The target was a tail assembly chaperone.

Target sequence: MVKETIKYIGFDDQEREEDFYFNLNKTELMEAELSVPGGLSTAFEKAIKAKNVAAVVFMFRDLLWRAYGEKTTDGRGFHKDPQLTRAFVETPAYDKLFMQLVTEEEKARVFLENLMPKDLLAEAKKSAPASLQAL

Starting binder: QITIVLIIILLRMMFSYLRFYVRKEEIKTDENKKERQAKISKIQEAAEDQLKFLKELLSEVDDPEIKKKVRIHIDIVELMLKEMKEFKEENQ

In silico complex, binder last:
Amino acid sequence: MVKETIKYIGFDDQEREEDFYFNLNKTELMEAELSVPGGLSTAFEKAIKAKNVAAVVFMFRDLLWRAYGEKTTDGRGFHKDPQLTRAFVETPAYDKLFMQLVTEEEKARVFLENLMPKDLLAEAKKSAPASLQAL
Amino acid sequence: QITIVLIIILLRMMFSYLRFYVRKEEIKTDENKKERQAKISKIQEAAEDQLKFLKELLSEVDDPEIKKKVRIHIDIVELMLKEMKEFKEENQ
Repeated sequence: MVKETIKYIGFDDQEREEDFYFNLNKTELMEAELSVPGGLSTAFEKAIKAKNVAAVVFMFRDLLWRAYGEKTTDGRGFHKDPQLTRAFVETPAYDKLFMQLVTEEEKARVFLENLMPKDLLAEAKKSAPASLQAL
Repeated sequence: QITIVLIIILLRMMFSYLRFYVRKEEIKTDENKKERQAKISKIQEAAEDQLKFLKELLSEVDDPEIKKKVRIHIDIVELMLKEMKEFKEENQ
């Protein structure tokens, strides 16, 4: 699970500081891969070869939207609601986070490391060369 | 599972590609010629390091599906290097 504390100026010109949470479990990663005919990895390759940057942005956006949610009050679960996600993506905080993830390599690495189940990440690191183990 | 490993590789490449694109677009708005050339060289160095890494990974992996995806990523990074070479020549 990721927690991002973001300071931004809303469209009402008020300064805000809010916490935003992200999580993808194994099932949700599989659903994202299967959401595109032929698979998300194939769609990515096609987008790059076609120089279709917009398609790559939409794929990344889709993953962020699938990950967004809130912890339950008791902390046992992670709640996702399309209306909560829409409310988030309509704020300047979404744009700020998106740009931080695509411009700041360390932030992106930490975000990705905490987004997924730890056992899944550990298994990927085992099959990788030493230079990938710093993922 | 092999499918999950492929998804993780995909996510890493999406971050890498978007970062490459954003950095290239930022350079287009930079009016200082020396700073543009230095930033272009830094992006080329990062892409060359990524390419070296992917080629090493390809030589170490035995699984045919992982090899296939690593080859696709090599092709993508080679395209990125070609675009940066052309961009550098346009900004001389």

All structures and changes in binding here were computed, not measured.

The first mutant carried one swap in the binder, L18A, and the predicted outcome was a decline in binding. On helix 1, L18 had nestled among the target's V56, V57, F60 and V102. With alanine there, the binder could not be placed reliably, probably because a methyl group left that hydrophobic pocket underfilled. The starting design remained the template, meaning the best design so far and the parent of the next mutant.

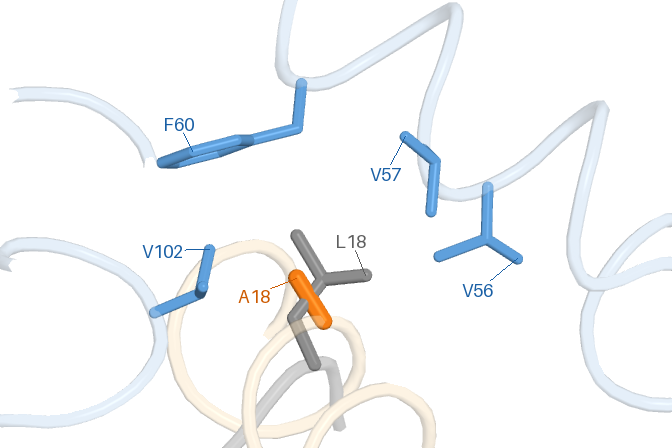
L18A beside target V56, V57, F60 and V102, with the old side chain gray, the new one orange and target residues blue. Here and below, any dashes link polar atoms that lie close in one sampled model; the text follows the consensus of the predictions, so the two can differ.

The binder with M13N was predicted to be a far stronger hit than the template. M13, on helix 1, had leaned on target F44, which asparagine only grazed. Meanwhile, binder K69 gained a salt bridge to target E33 and binder I72 reached target S41. A smaller side chain may have let the helices settle better, although binder Y17 and I76 lost touch with target V53 and I48, respectively, and binder D75 approached the like-charged target E45. This mutant became the template.

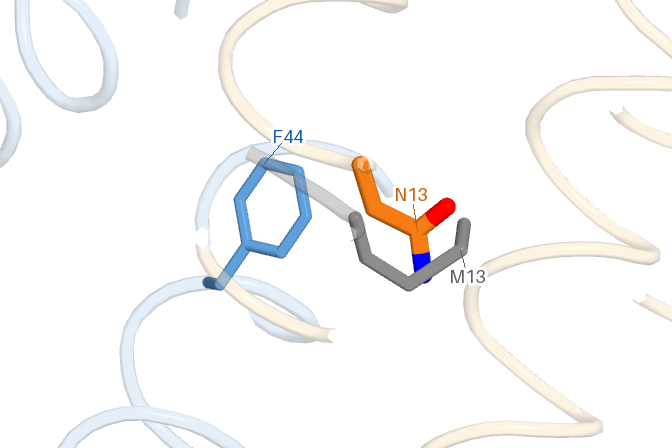
M13N beside target F44.

After L11E, the predicted affinity was lower. The glutamate still lay against target L63 and L112, as this helix 1 leucine had, but burying a charge among leucines is usually costly. The salt bridge from binder K69 to target E33 also disappeared. L11 stayed.

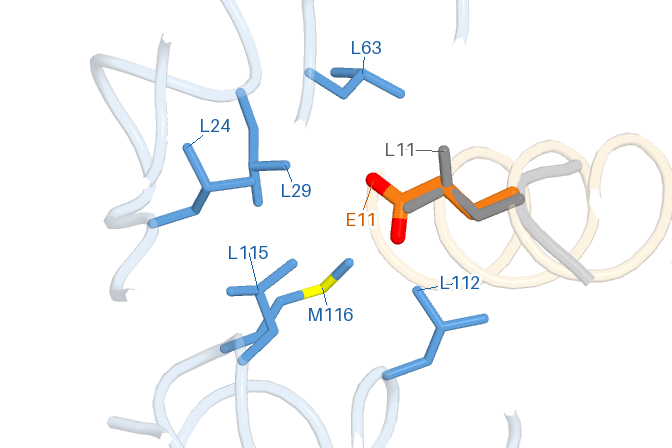
L11E with target L29, L63, L112 and M116.

The Y21L swap was about neutral for predicted binding. Both side chains met target V53 from helix 1, suggesting that this contact did not need an aromatic ring. Binder F15 picked up target F111 while binder M80 lost target I48, and the template was unchanged.

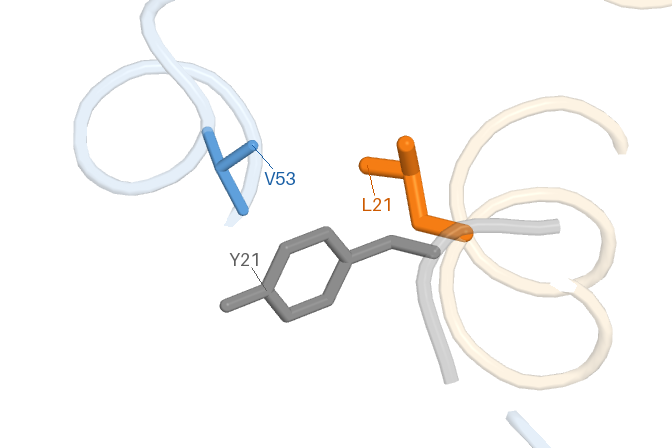
Y21L beside target V53.

The next swap was I9Y, and the computed result was weaker binding. On helix 1, I9 had touched target L135, whereas tyrosine met L132 instead, and binder I7 lost target L29. The bulkier ring may have nudged the helix out of its preferred fit. The swap was dropped.

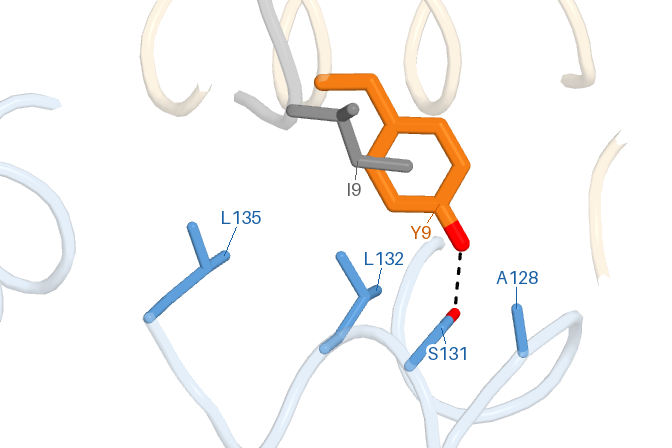
I9Y near target A128, S131, L132 and L135.

With Y17Q and F53N together, the binder was modelled as a far weaker hit than the template. On helix 1, glutamine kept the tyrosine's contacts with target F44 and I48 but lost V56. On helix 2, F53 had covered target S131, L132 and L135, while asparagine merely brushed S131. Both swaps replaced an aromatic ring with a polar amide against largely hydrophobic surface, so either could have been responsible. Neither was kept.

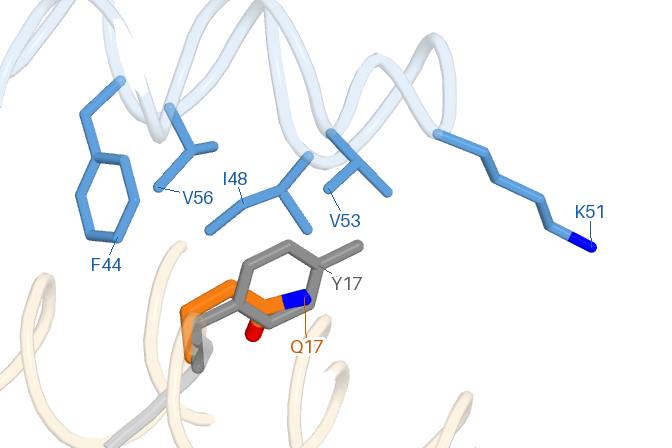
Y17Q with target F44, I48, V53 and V56.

After Y21F and H73Q, the expected affinity was about the same. Phenylalanine held the contact with target V53, consistent with the tyrosine hydroxyl being dispensable. Binder H73, on helix 3, had only skimmed target S41, and glutamine found no lasting partner, so little seemed to be at stake there. The template stood.

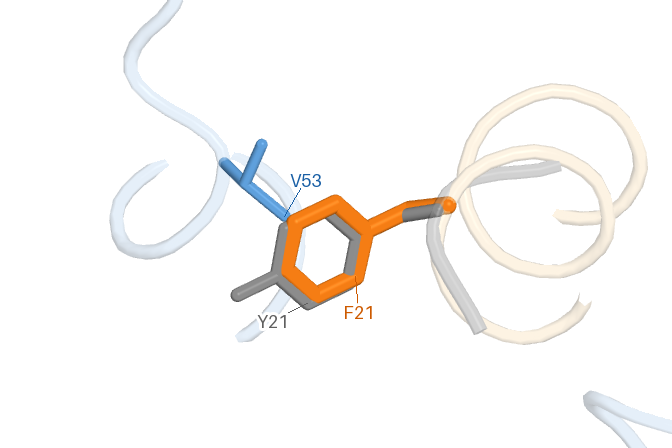
Y21F beside target V53.

The V5I swap made little difference to predicted binding. The larger helix 1 side chain kept target L132 and added A124, but neighboring binder I4 lost target L120. Gain and loss may have cancelled, and V5 was retained.

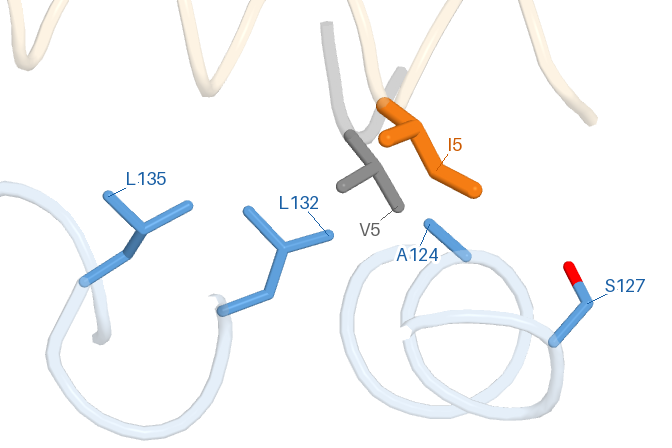
V5I near target A124, S127, L132 and L135.

Another mutant combined I2L and I76L, and the predicted outcome was a steep decline. Near the start of helix 1, position 2 traded target P129 and L132 for A128. On helix 3, position 76 kept target F44 and E45 but exchanged S41 for I48. Binder Y17 also moved from target F44 to V53, and binder L79 lost target K49. Leucine is the same size as isoleucine, so shape was the likely issue, but this mutant could not separate the two swaps. Both were discarded.

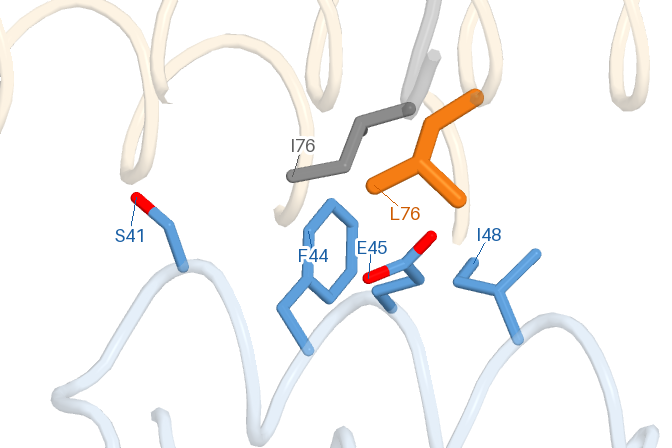
I76L with target S41, F44, E45 and I48.

The binder with L10V came out as a weaker predicted hit than the template. From helix 1, L10 had reached target L40, S41 and F44, and the shorter valine fell short of L40. The binder shifted, making some new contacts but losing the salt bridge from its K69 to target E33 and the contact from its I72 to target S41. Leucine's reach seemed to help seat the helix, and L10 stayed.

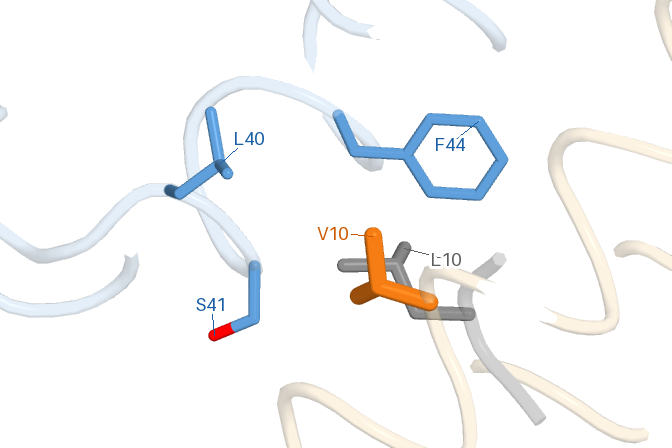
L10V with target L40, S41 and F44.

After F15V and E83Q, the computed affinity was higher. On helix 1, valine kept the phenylalanine's contacts with target F60 and L112 while giving up A108. On helix 3, E83 had hardly reached target I48 and K51, whereas glutamine hydrogen-bonded to the I48 backbone and rested against K51. An amide can donate a hydrogen bond to a backbone carbonyl, which a charged glutamate cannot. Among other adjustments, binder I76 regained target I48 and binder M14 lost target F60. Neither swap was tried alone, so the gain belonged to the pair, and both entered the template.

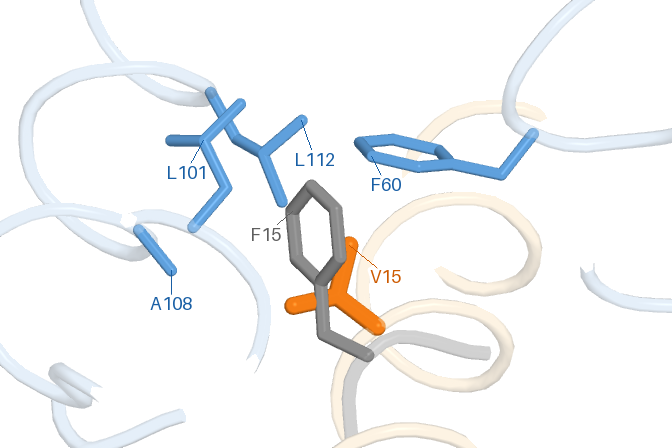
F15V with target F60, L101, A108 and L112.

The M14I swap helped predicted binding. On helix 1, methionine had touched target F44, M59 and L63, while isoleucine sat against F44 and F60, and binder I7 gained target M30. A compact, less flexible side chain may have fitted better between the two aromatic rings, despite giving up M59 and L63. This mutant became the template.

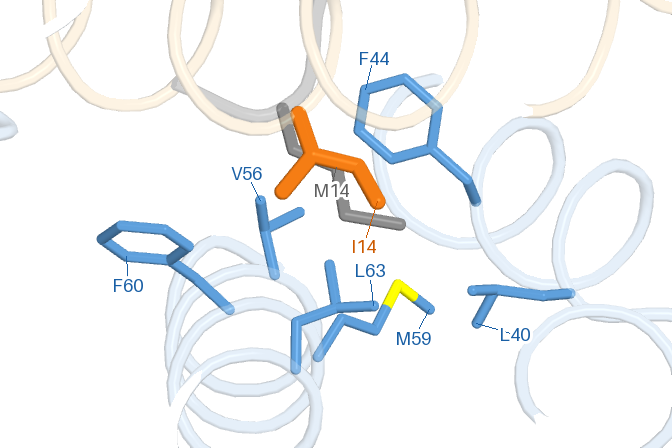
M14I among target F44, M59, F60 and L63.

I76L was then made on its own, and predicted binding declined. Leucine touched the same target residues as isoleucine, S41, F44, E45 and I48, so the local contacts did not explain the result. Elsewhere, binder R12 gained a salt bridge to target E113, but binder I7, V15 and D49 lost target M30, L112 and S131, respectively. The different branching may have subtly repositioned the helices. This suggested that I76L had also contributed to the earlier decline alongside I2L, though on a different template. I76 stayed.

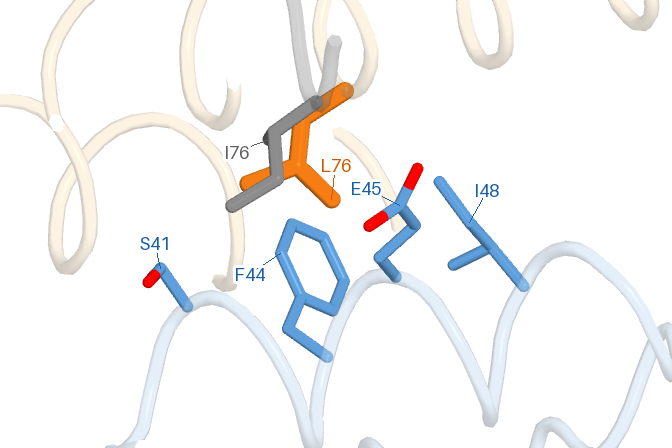
I76L with target S41, F44, E45 and I48.

The binder carrying L10G and N13F was predicted to be a far weaker hit than the template. L10 had contacted target L40, S41 and F44, and N13 had grazed F44 and L135, but the mutant gave no trustworthy bound arrangement. Glycine removed a hydrophobic side chain and tends to destabilize helices, while phenylalanine restored bulk where a smaller residue had been favored. Either could have done the damage, and both were rejected.

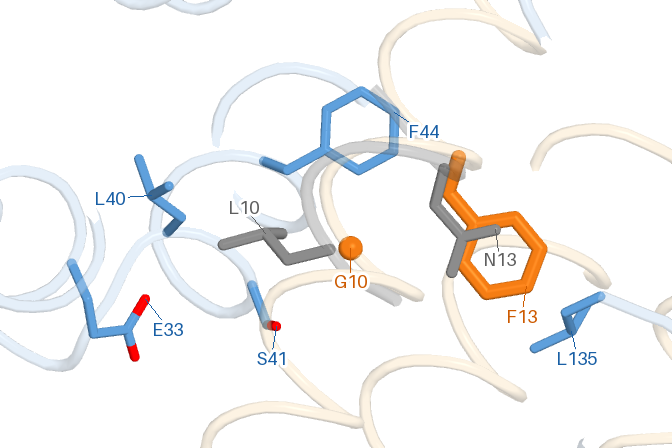
L10G and N13F near target L40, S41, F44 and L135.

After R12Y, the modelled affinity was essentially unchanged. From helix 1, arginine had lain along target L112 and L135 and hydrogen-bonded to the L132 backbone. Tyrosine lost that bond but made contact with all of those leucines, which may have compensated. The template kept R12.

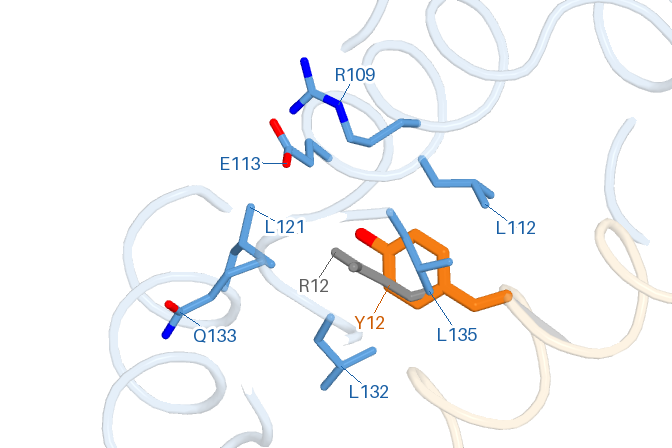
R12Y with target L112, L132 and L135.

The L79K swap hurt predicted binding badly. On helix 3, L79 had rested on target I48 and K49, whereas lysine held no stable contact with the target. The binder shifted, and its I7, D49 and F53 lost target M30, S131 and S127, respectively, despite some new helix 1 contacts. Losing hydrophobic packing while placing a positive charge near target K49 was a plausible cause. L79 stayed.

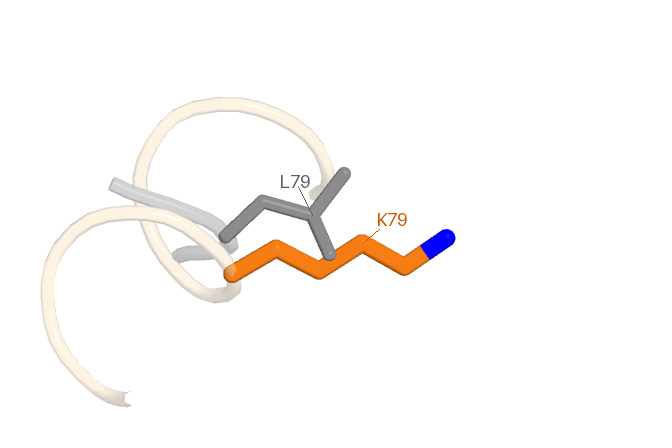
L79K, with the old binder laid onto the new pose and no target residue close enough to be drawn.

A further swap was R12I, and the predicted outcome was no real change. Isoleucine only skimmed target L112 and L132, without arginine's backbone hydrogen bond or its L135 contact, and binder D49 lost target S131. Since both this looser fit and tyrosine were tolerated, position 12 probably contributed little that was specific. The swap was not kept.

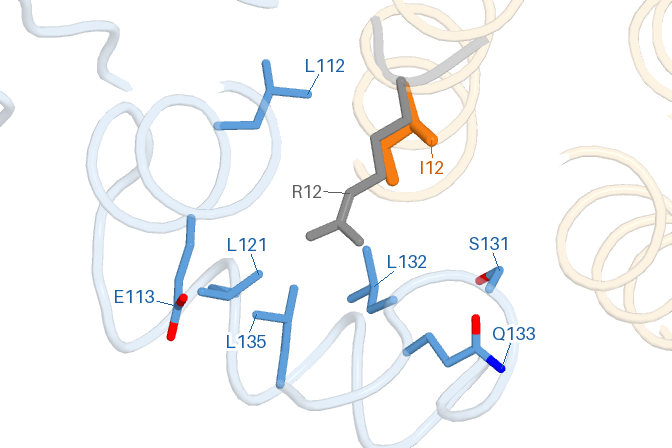
R12I near target L112, L132 and L135.

The best design overall carried M13N, M14I, F15V and E83Q, and was predicted to bind far better than the start, with a confidently modelled interface.

Final binder: QITIVLIIILLRNIVSYLRFYVRKEEIKTDENKKERQAKISKIQEAAEDQLKFLKELLSEVDDPEIKKKVRIHIDIVELMLKQMKEFKEENQ

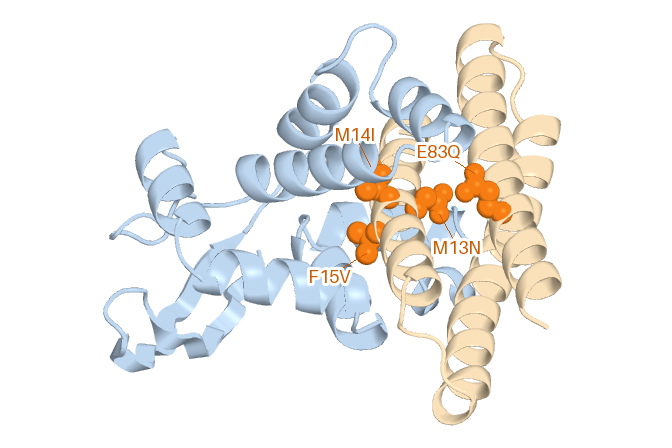
The whole final complex, with the target pale blue, the binder pale orange and the side chains that differ from the start as orange spheres.

The predictions favored a hydrophobic face on binder helix 1, with leucines at 10, 11 and 18 to meet target L40 and F44, L63, and the pocket of V56, V57, F60 and V102, respectively. Bigger was not always better: small, polar asparagine was preferred at binder position 13, isoleucine at 14, and valine at 15 when paired with glutamine at 83. On binder helix 3, the models favored isoleucine at 76 and leucine at 79 around target I48, with Q83 hydrogen-bonding to its backbone. The aromatics at binder 17 and 53 looked worth keeping, although they were only tested together. Binder positions 5, 12 and 21 tolerated the substitutions tried, as did 73 alongside Y21F. The swaps to avoid, according to the predictions, were those that shortened binder 10 or 18, put a charge at 11 or 79, placed tyrosine at 9, or treated leucine as interchangeable with isoleucine at 76.